Substitutions in an antibody Fv against a Haloarcula DUF7344 protein

The target was a DUF7344 domain-containing protein from Haloarcula. Its site was a helical surface combining hydrophobic side chains with acidic and neutral polar ones.

Target sequence: MTDTTPTQEAIYGFEIFRHETRIRIVEELSSDDVPVDCATLADELPEEPSISTQSASSQEQALHHLHLPVLDKTDVITYDADALQITMFDPDRLATLIEVTQNLLQSLETGSRSDSPHNSR

Starting Fv: VH: EVQLVQSGAEVKKPGASVKVSCKASGYNFKFYNIHWVRQAPGQGLEWIGYIVTHSGATTYRRKFQGRVTMTADTSTSTVYMELSSLRSEDTAVYYCARPLTIVSLGQFAYWGQGTLVTVSS VL: DVQVTQSPSSLSASVGDRVTITCRSSQSLLNVQGINALSWYLHKPGKAPQLLIYEASFRLSGVPDRFSGSGSGTDFTLTISSLQPEDFATYYCQQSDGEHSTFGQGTKVEIK

All structures and changes in binding came from computation, and none was measured. Numbering ran sequentially along each chain, not by an antibody scheme, with binder residues marked heavy or light. The site included target Phe17, Glu27 and Ser30 and the helical stretch from Pro91 to Ser112. Each mutant was built on the current lead, initially the starting Fv, and compared with it.

Heavy Ile102→Leu changed a CDR-H3 residue that lay against target Phe17, Glu27 and Ile98 and made a backbone hydrogen bond to target Gln102. Predicted binding afterwards was far stronger, and the mutant became the current lead. The leucine met target Phe17, Ile23 and Ile98 without that bond, while heavy Phe31 gained contact with target Ala95 and heavy Val103 with target Thr101. Branching farther from the backbone probably suited this hydrophobic patch.

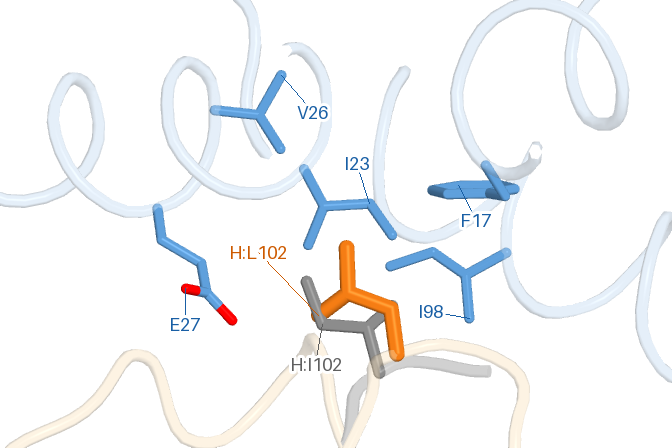
Heavy Ile102→Leu, with the old side chain gray, the new one orange, and target Phe17, Ile23, Val26, Glu27 and Ile98 blue. Dashes in these pictures mark polar contacts in a single prediction; the discussion ignores those that don't recur across predictions.

Heavy Lys30→Asn replaced a CDR-H1 lysine salt-bridged to target Asp92, and heavy Leu105→Phe a CDR-H3 residue without persistent contact. The prediction for the pair: a worse binder. The asparagine only grazed target Asp92 and Ala95, and the phenylalanine found no partner. Heavy Tyr50 lost its hydrogen bond to target Gln106, and heavy Val103 left target Thr101. The missing salt bridge was a plausible cause, though not isolated.

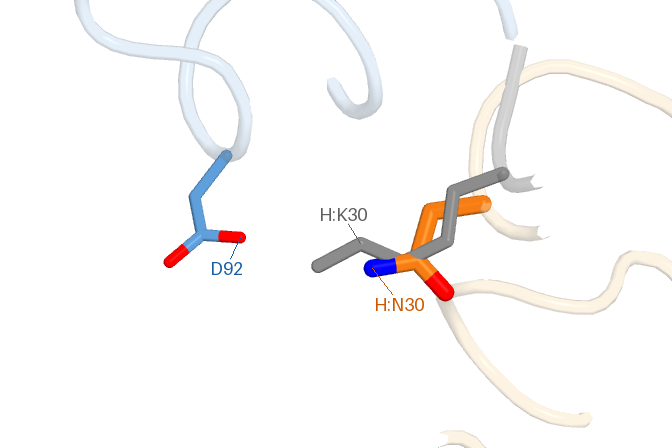
Heavy Lys30→Asn beside target Asp92.

Light Gln33→Leu altered a CDR-L1 residue resting on target Leu105. Compared with the current lead, it produced looser modelled binding. The leucine rested on the same residue, so the contacts did not explain the loss.

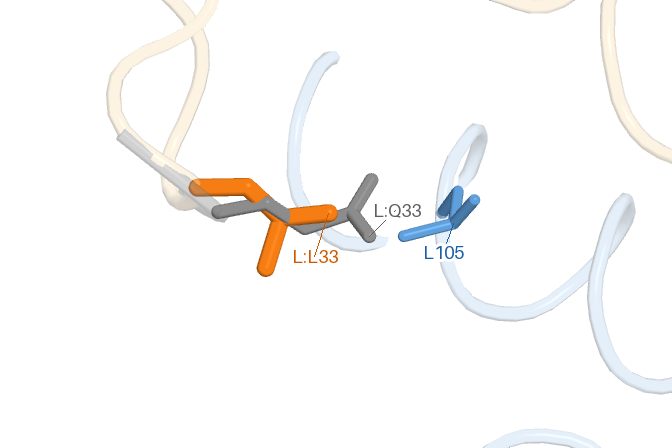
Light Gln33→Leu beside target Leu105.

Light Phe58→Lys, at a CDR-L2 position without stable contact, was paired with light Asp97→Phe, whose CDR-L3 aspartate formed a salt bridge with target Arg113. The Fv was now expected to bind more readily, and both substitutions were kept. The lysine stayed unengaged, and the phenylalanine lay against target Glu109, which gained a hydrogen bond from light Asn31 and lost its backbone bond with light Val32. Removing a negative charge near that glutamate may have helped, but neither substitution was tested alone.

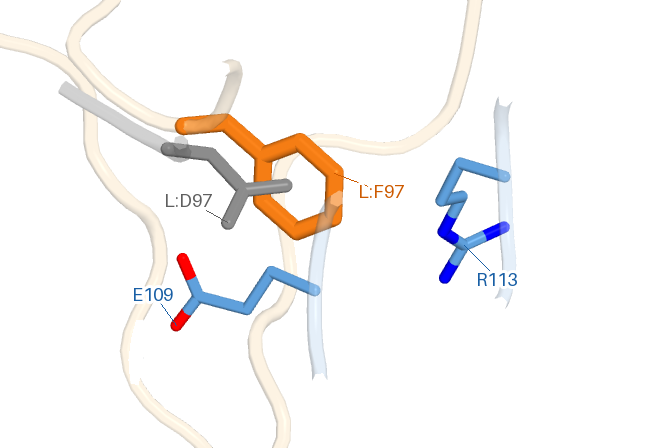
Light Asp97→Phe with target Glu109 and Arg113.

Heavy Val52→Ile changed a CDR-H2 contact with target Glu99, alongside light Asn31→Asp, whose CDR-L1 asparagine touched and hydrogen-bonded to target Glu109. Together they appeared to impair predicted binding. The isoleucine kept its contact, the aspartate sat close to target Glu109, and heavy His54 no longer leaned on target Asp92. Repulsion between the neighbouring carboxylates was a likely contributor.

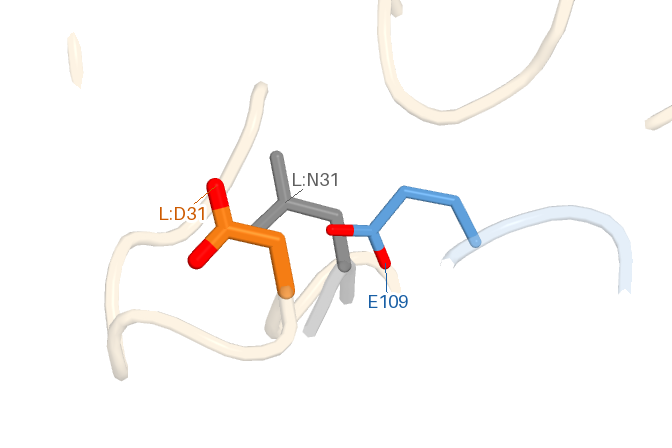
Light Asn31→Asp beside target Glu109.

Heavy His54→Ala and heavy Ser55→Pro came together in CDR-H2. The histidine had touched target Asp92 and Ala95 and hydrogen-bonded to target Thr96, and the serine had bonded to target Glu99. Computed binding after the pair was far weaker. No reliable bound arrangement emerged, leaving no contacts to read. Neither new side chain could form those bonds, and proline may also have distorted the loop.

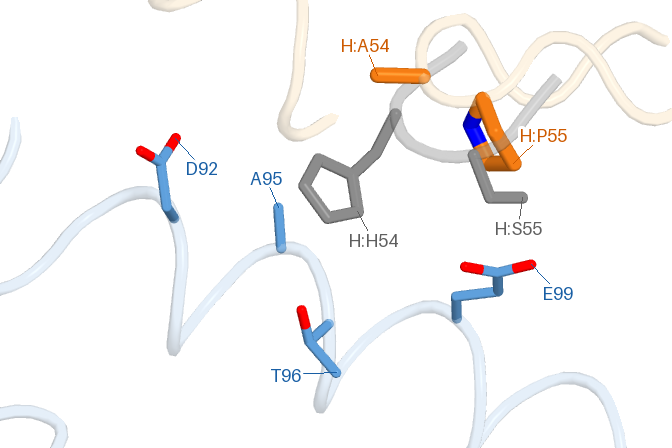
Heavy His54→Ala and Ser55→Pro with target Asp92, Ala95, Thr96 and Glu99.

Heavy Lys30→Gln again changed the partner of target Asp92, while heavy Phe31→Ile replaced a CDR-H1 ring spanning target Ser30, Pro91, Leu94, Ala95 and Ile98. The modelled result: a worse binder. The glutamine hydrogen-bonded to target Asp92, and the isoleucine reached only target Leu94 and Ile98. Heavy Val103 lost target Thr101, and light Asn31 its bond to target Glu109. The lost charge, a poor fit of the β-branched isoleucine, or both could have been responsible.

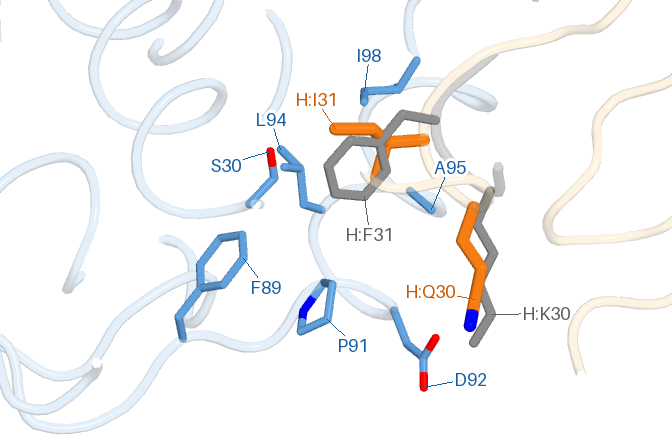
Heavy Lys30→Gln and Phe31→Ile with target Ser30, Pro91, Asp92, Leu94, Ala95 and Ile98.

Light Glu99→Thr changed a CDR-L3 residue that skimmed target Gln106 and Thr110. It produced roughly equivalent predicted binding to the current lead and was not kept. The threonine settled against target Gln106, and heavy Val103 gained a backbone hydrogen bond to target Gln102, perhaps offset by light Asn31 losing its bond to target Glu109.

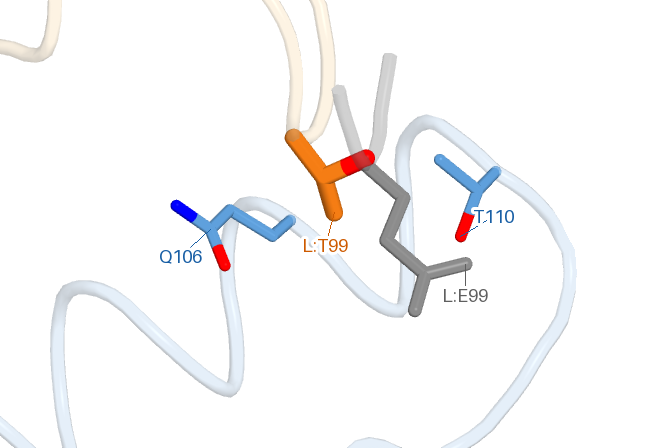
Light Glu99→Thr with target Gln106 and Thr110.

Heavy Ser104→His and light Gly98→Thr altered marginal contacts, from CDR-H3 to target Gln102 and from CDR-L3 to target Gln106 and Thr110. The Fv was now predicted to bind much less readily. The histidine held no contact, the threonine pressed on target Thr110, and the binder shifted, parting heavy Phe31, heavy Val103 and light Gln33 from target Ser30, Thr101 and Leu105, respectively. The added bulk may have displaced it.

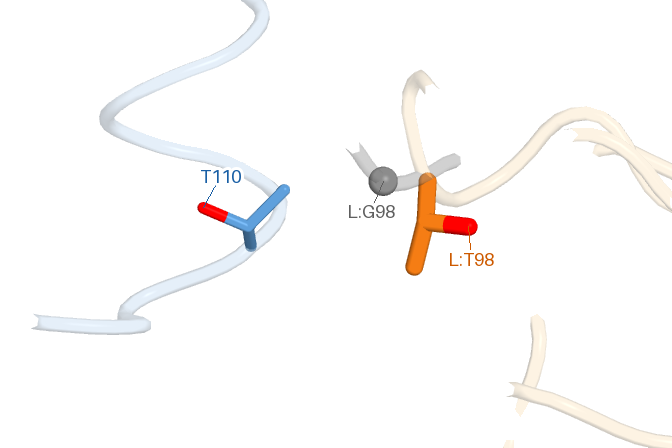
Light Gly98→Thr beside target Thr110.

Heavy Ser55→Tyr and light Asn31→Arg replaced hydrogen-bond partners of target Glu99 and Glu109, respectively. The pair appeared to impair computed binding severely. The Fv could not be placed with confidence, so crowding by the larger side chains remained a guess.

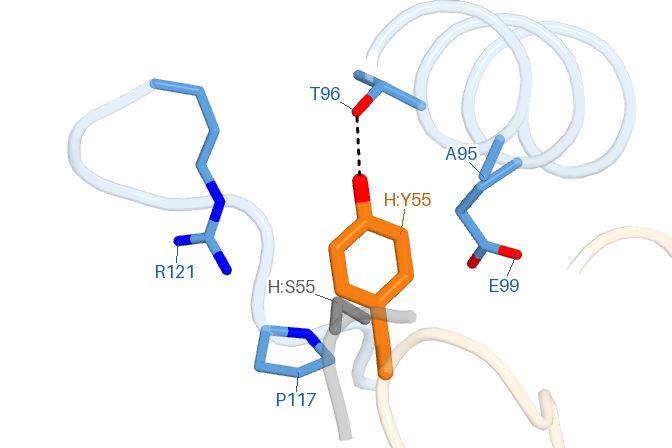
Heavy Ser55→Tyr with target Ala95, Thr96, Glu99, Pro117 and Arg121.

Light Thr102→Gln changed a CDR-L3 residue with no lasting target contact. Predicted binding afterwards was about the same, and the current lead stood. The glutamine was equally unengaged, which probably explained the tolerance.

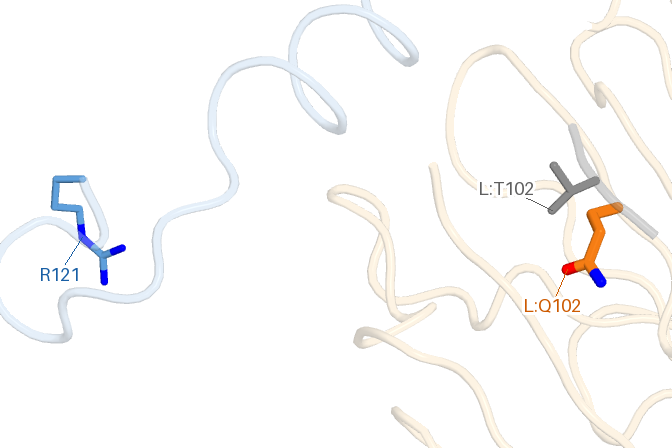
Light Thr102→Gln with target Arg121.

Heavy Ser104→Arg replaced the serine that brushed target Gln102. The computed outcome: essentially no change in binding, and no new lead. The arginine made no stable contact, suggesting that a long, flexible side chain could escape the interface here and that size alone was not prohibitive.

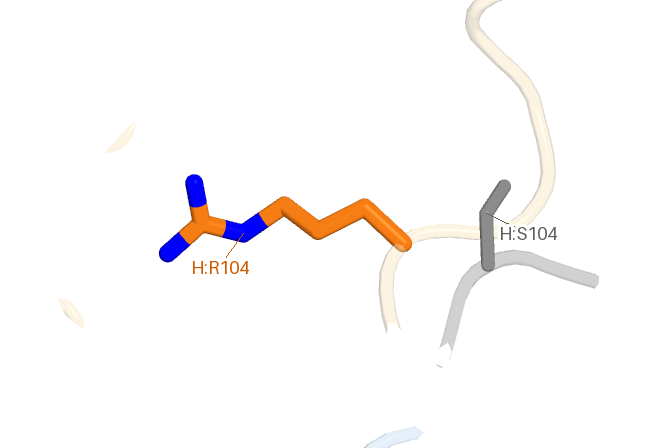
Heavy Ser104→Arg, with no target residue near enough to draw.

Heavy Leu102→Tyr was combined with light Gln33→Val. In the current lead, the leucine touched target Phe17 and Ile98 and made a backbone hydrogen bond to target Gln102, while the glutamine lay on target Leu105. By comparison, the mutant produced looser predicted binding. The tyrosine kept the leucine's contacts, but the valine scarcely reached target Leu105, and heavy Phe31 lost target Ser30. An oversized ring or the shorter valine might each have contributed.

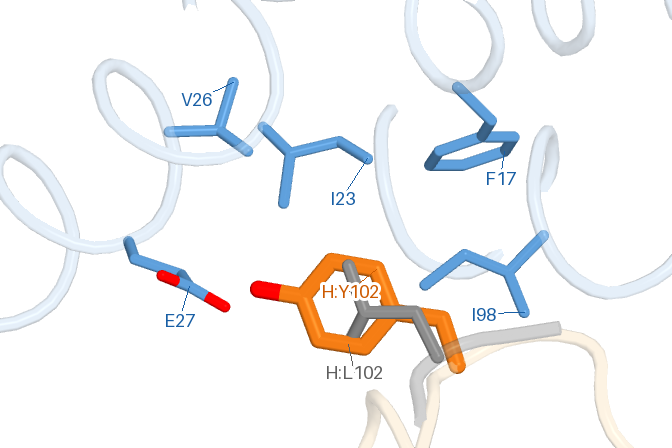
Heavy Leu102→Tyr with target Phe17, Ile23, Val26, Glu27 and Ile98.

Heavy Phe31→Leu and light Phe97→Leu exchanged the ring covering target Ser30, Pro91, Leu94, Ala95 and Ile98 and the ring on target Glu109. The Fv was now expected to bind more readily and became the current lead. Heavy Leu31 retained target Leu94, Ala95 and Ile98, while light Leu97 only grazed target Glu109. Heavy Leu102 gained target Glu27, and the backbone bond to target Gln102 passed from it to heavy Ser104. Light Val32 regained its backbone bond to target Glu109 as light Asn31 let go. The smaller side chains may have let the loops settle better, though credit could not be divided.

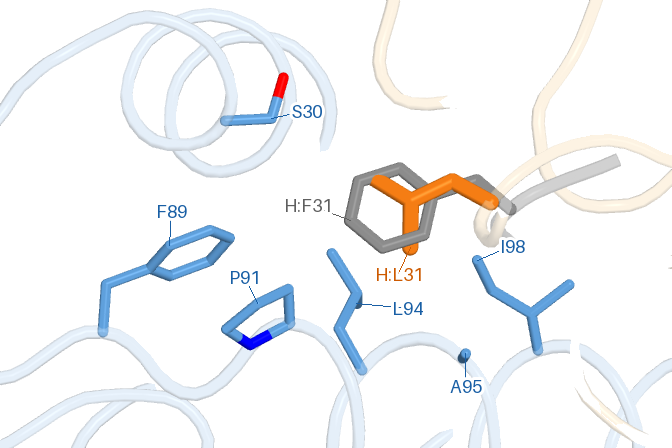
Heavy Phe31→Leu with target Ser30, Phe89, Pro91, Leu94, Ala95 and Ile98.

Light Val32→Tyr came with light Gly98→Thr. The CDR-L1 valine sat against target Leu108 and Glu109, backbone-bonded to the latter, and the glycine lightly touched target Gln106 and Glu109. The pair appeared to impair modelled binding. The tyrosine kept target Leu108 and the bond but lost packing against target Glu109, and the threonine merely skimmed target Gln106. Heavy Leu105 gained contact with target Gln106, while heavy Ser104 lost its bond to target Gln102. Either enlargement may have disturbed the fit.

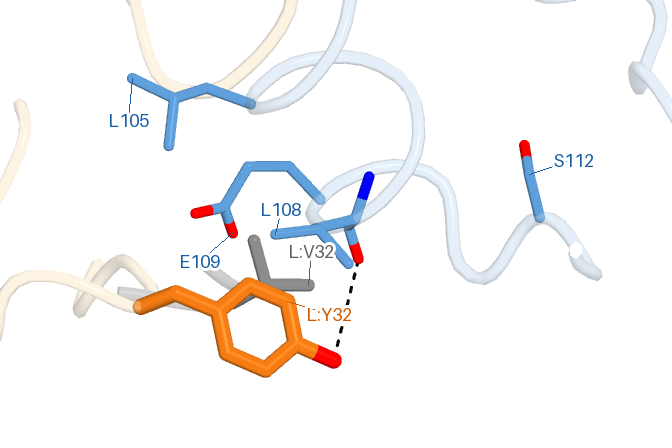
Light Val32→Tyr with target Leu105, Leu108, Glu109 and Ser112.

The best design carried heavy Phe31→Leu, heavy Ile102→Leu, light Phe58→Lys and light Asp97→Leu. It had a confidently modelled interface and was predicted to bind far better than the start.

Final Fv: VH: EVQLVQSGAEVKKPGASVKVSCKASGYNFKLYNIHWVRQAPGQGLEWIGYIVTHSGATTYRRKFQGRVTMTADTSTSTVYMELSSLRSEDTAVYYCARPLTLVSLGQFAYWGQGTLVTVSS VL: DVQVTQSPSSLSASVGDRVTITCRSSQSLLNVQGINALSWYLHKPGKAPQLLIYEASKRLSGVPDRFSGSGSGTDFTLTISSLQPEDFATYYCQQSLGEHSTFGQGTKVEIK

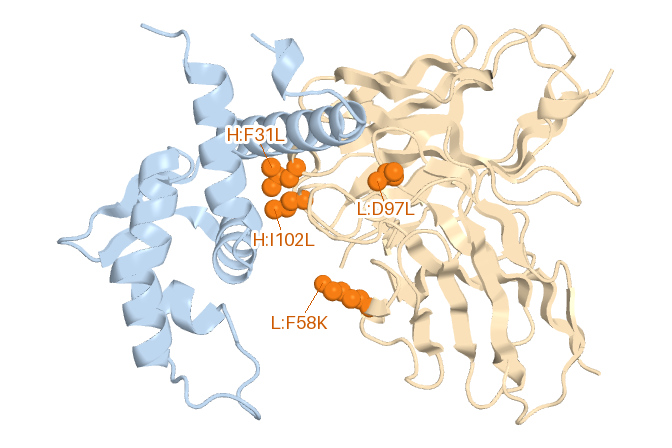
The final complex, with the target pale blue, the binder pale orange and side chains differing from the start as orange spheres.

The predictions favored an aliphatic centre: leucine at heavy 102, the clearest isolated gain, and heavy Val103 against target Phe17 and Ile98, with heavy Leu31 on target Leu94, Ala95 and Ile98. Around it they favored keeping a positive heavy Lys30 for target Asp92, heavy His54 on target Ala95, a small polar heavy Ser55 for target Glu99, and heavy Tyr50 bonded to target Gln106. On the light chain they preferred Gln33 against target Leu105, a compact light Val32 on target Leu108 and Glu109, an uncharged light 97 and glycine at light 98.

They disfavored leucine at light 33 and, on the weaker evidence of paired substitutions, acidic residues near target Glu109, a neutral heavy 30, proline or tyrosine at heavy 55, and tyrosine at heavy 102 or light 32.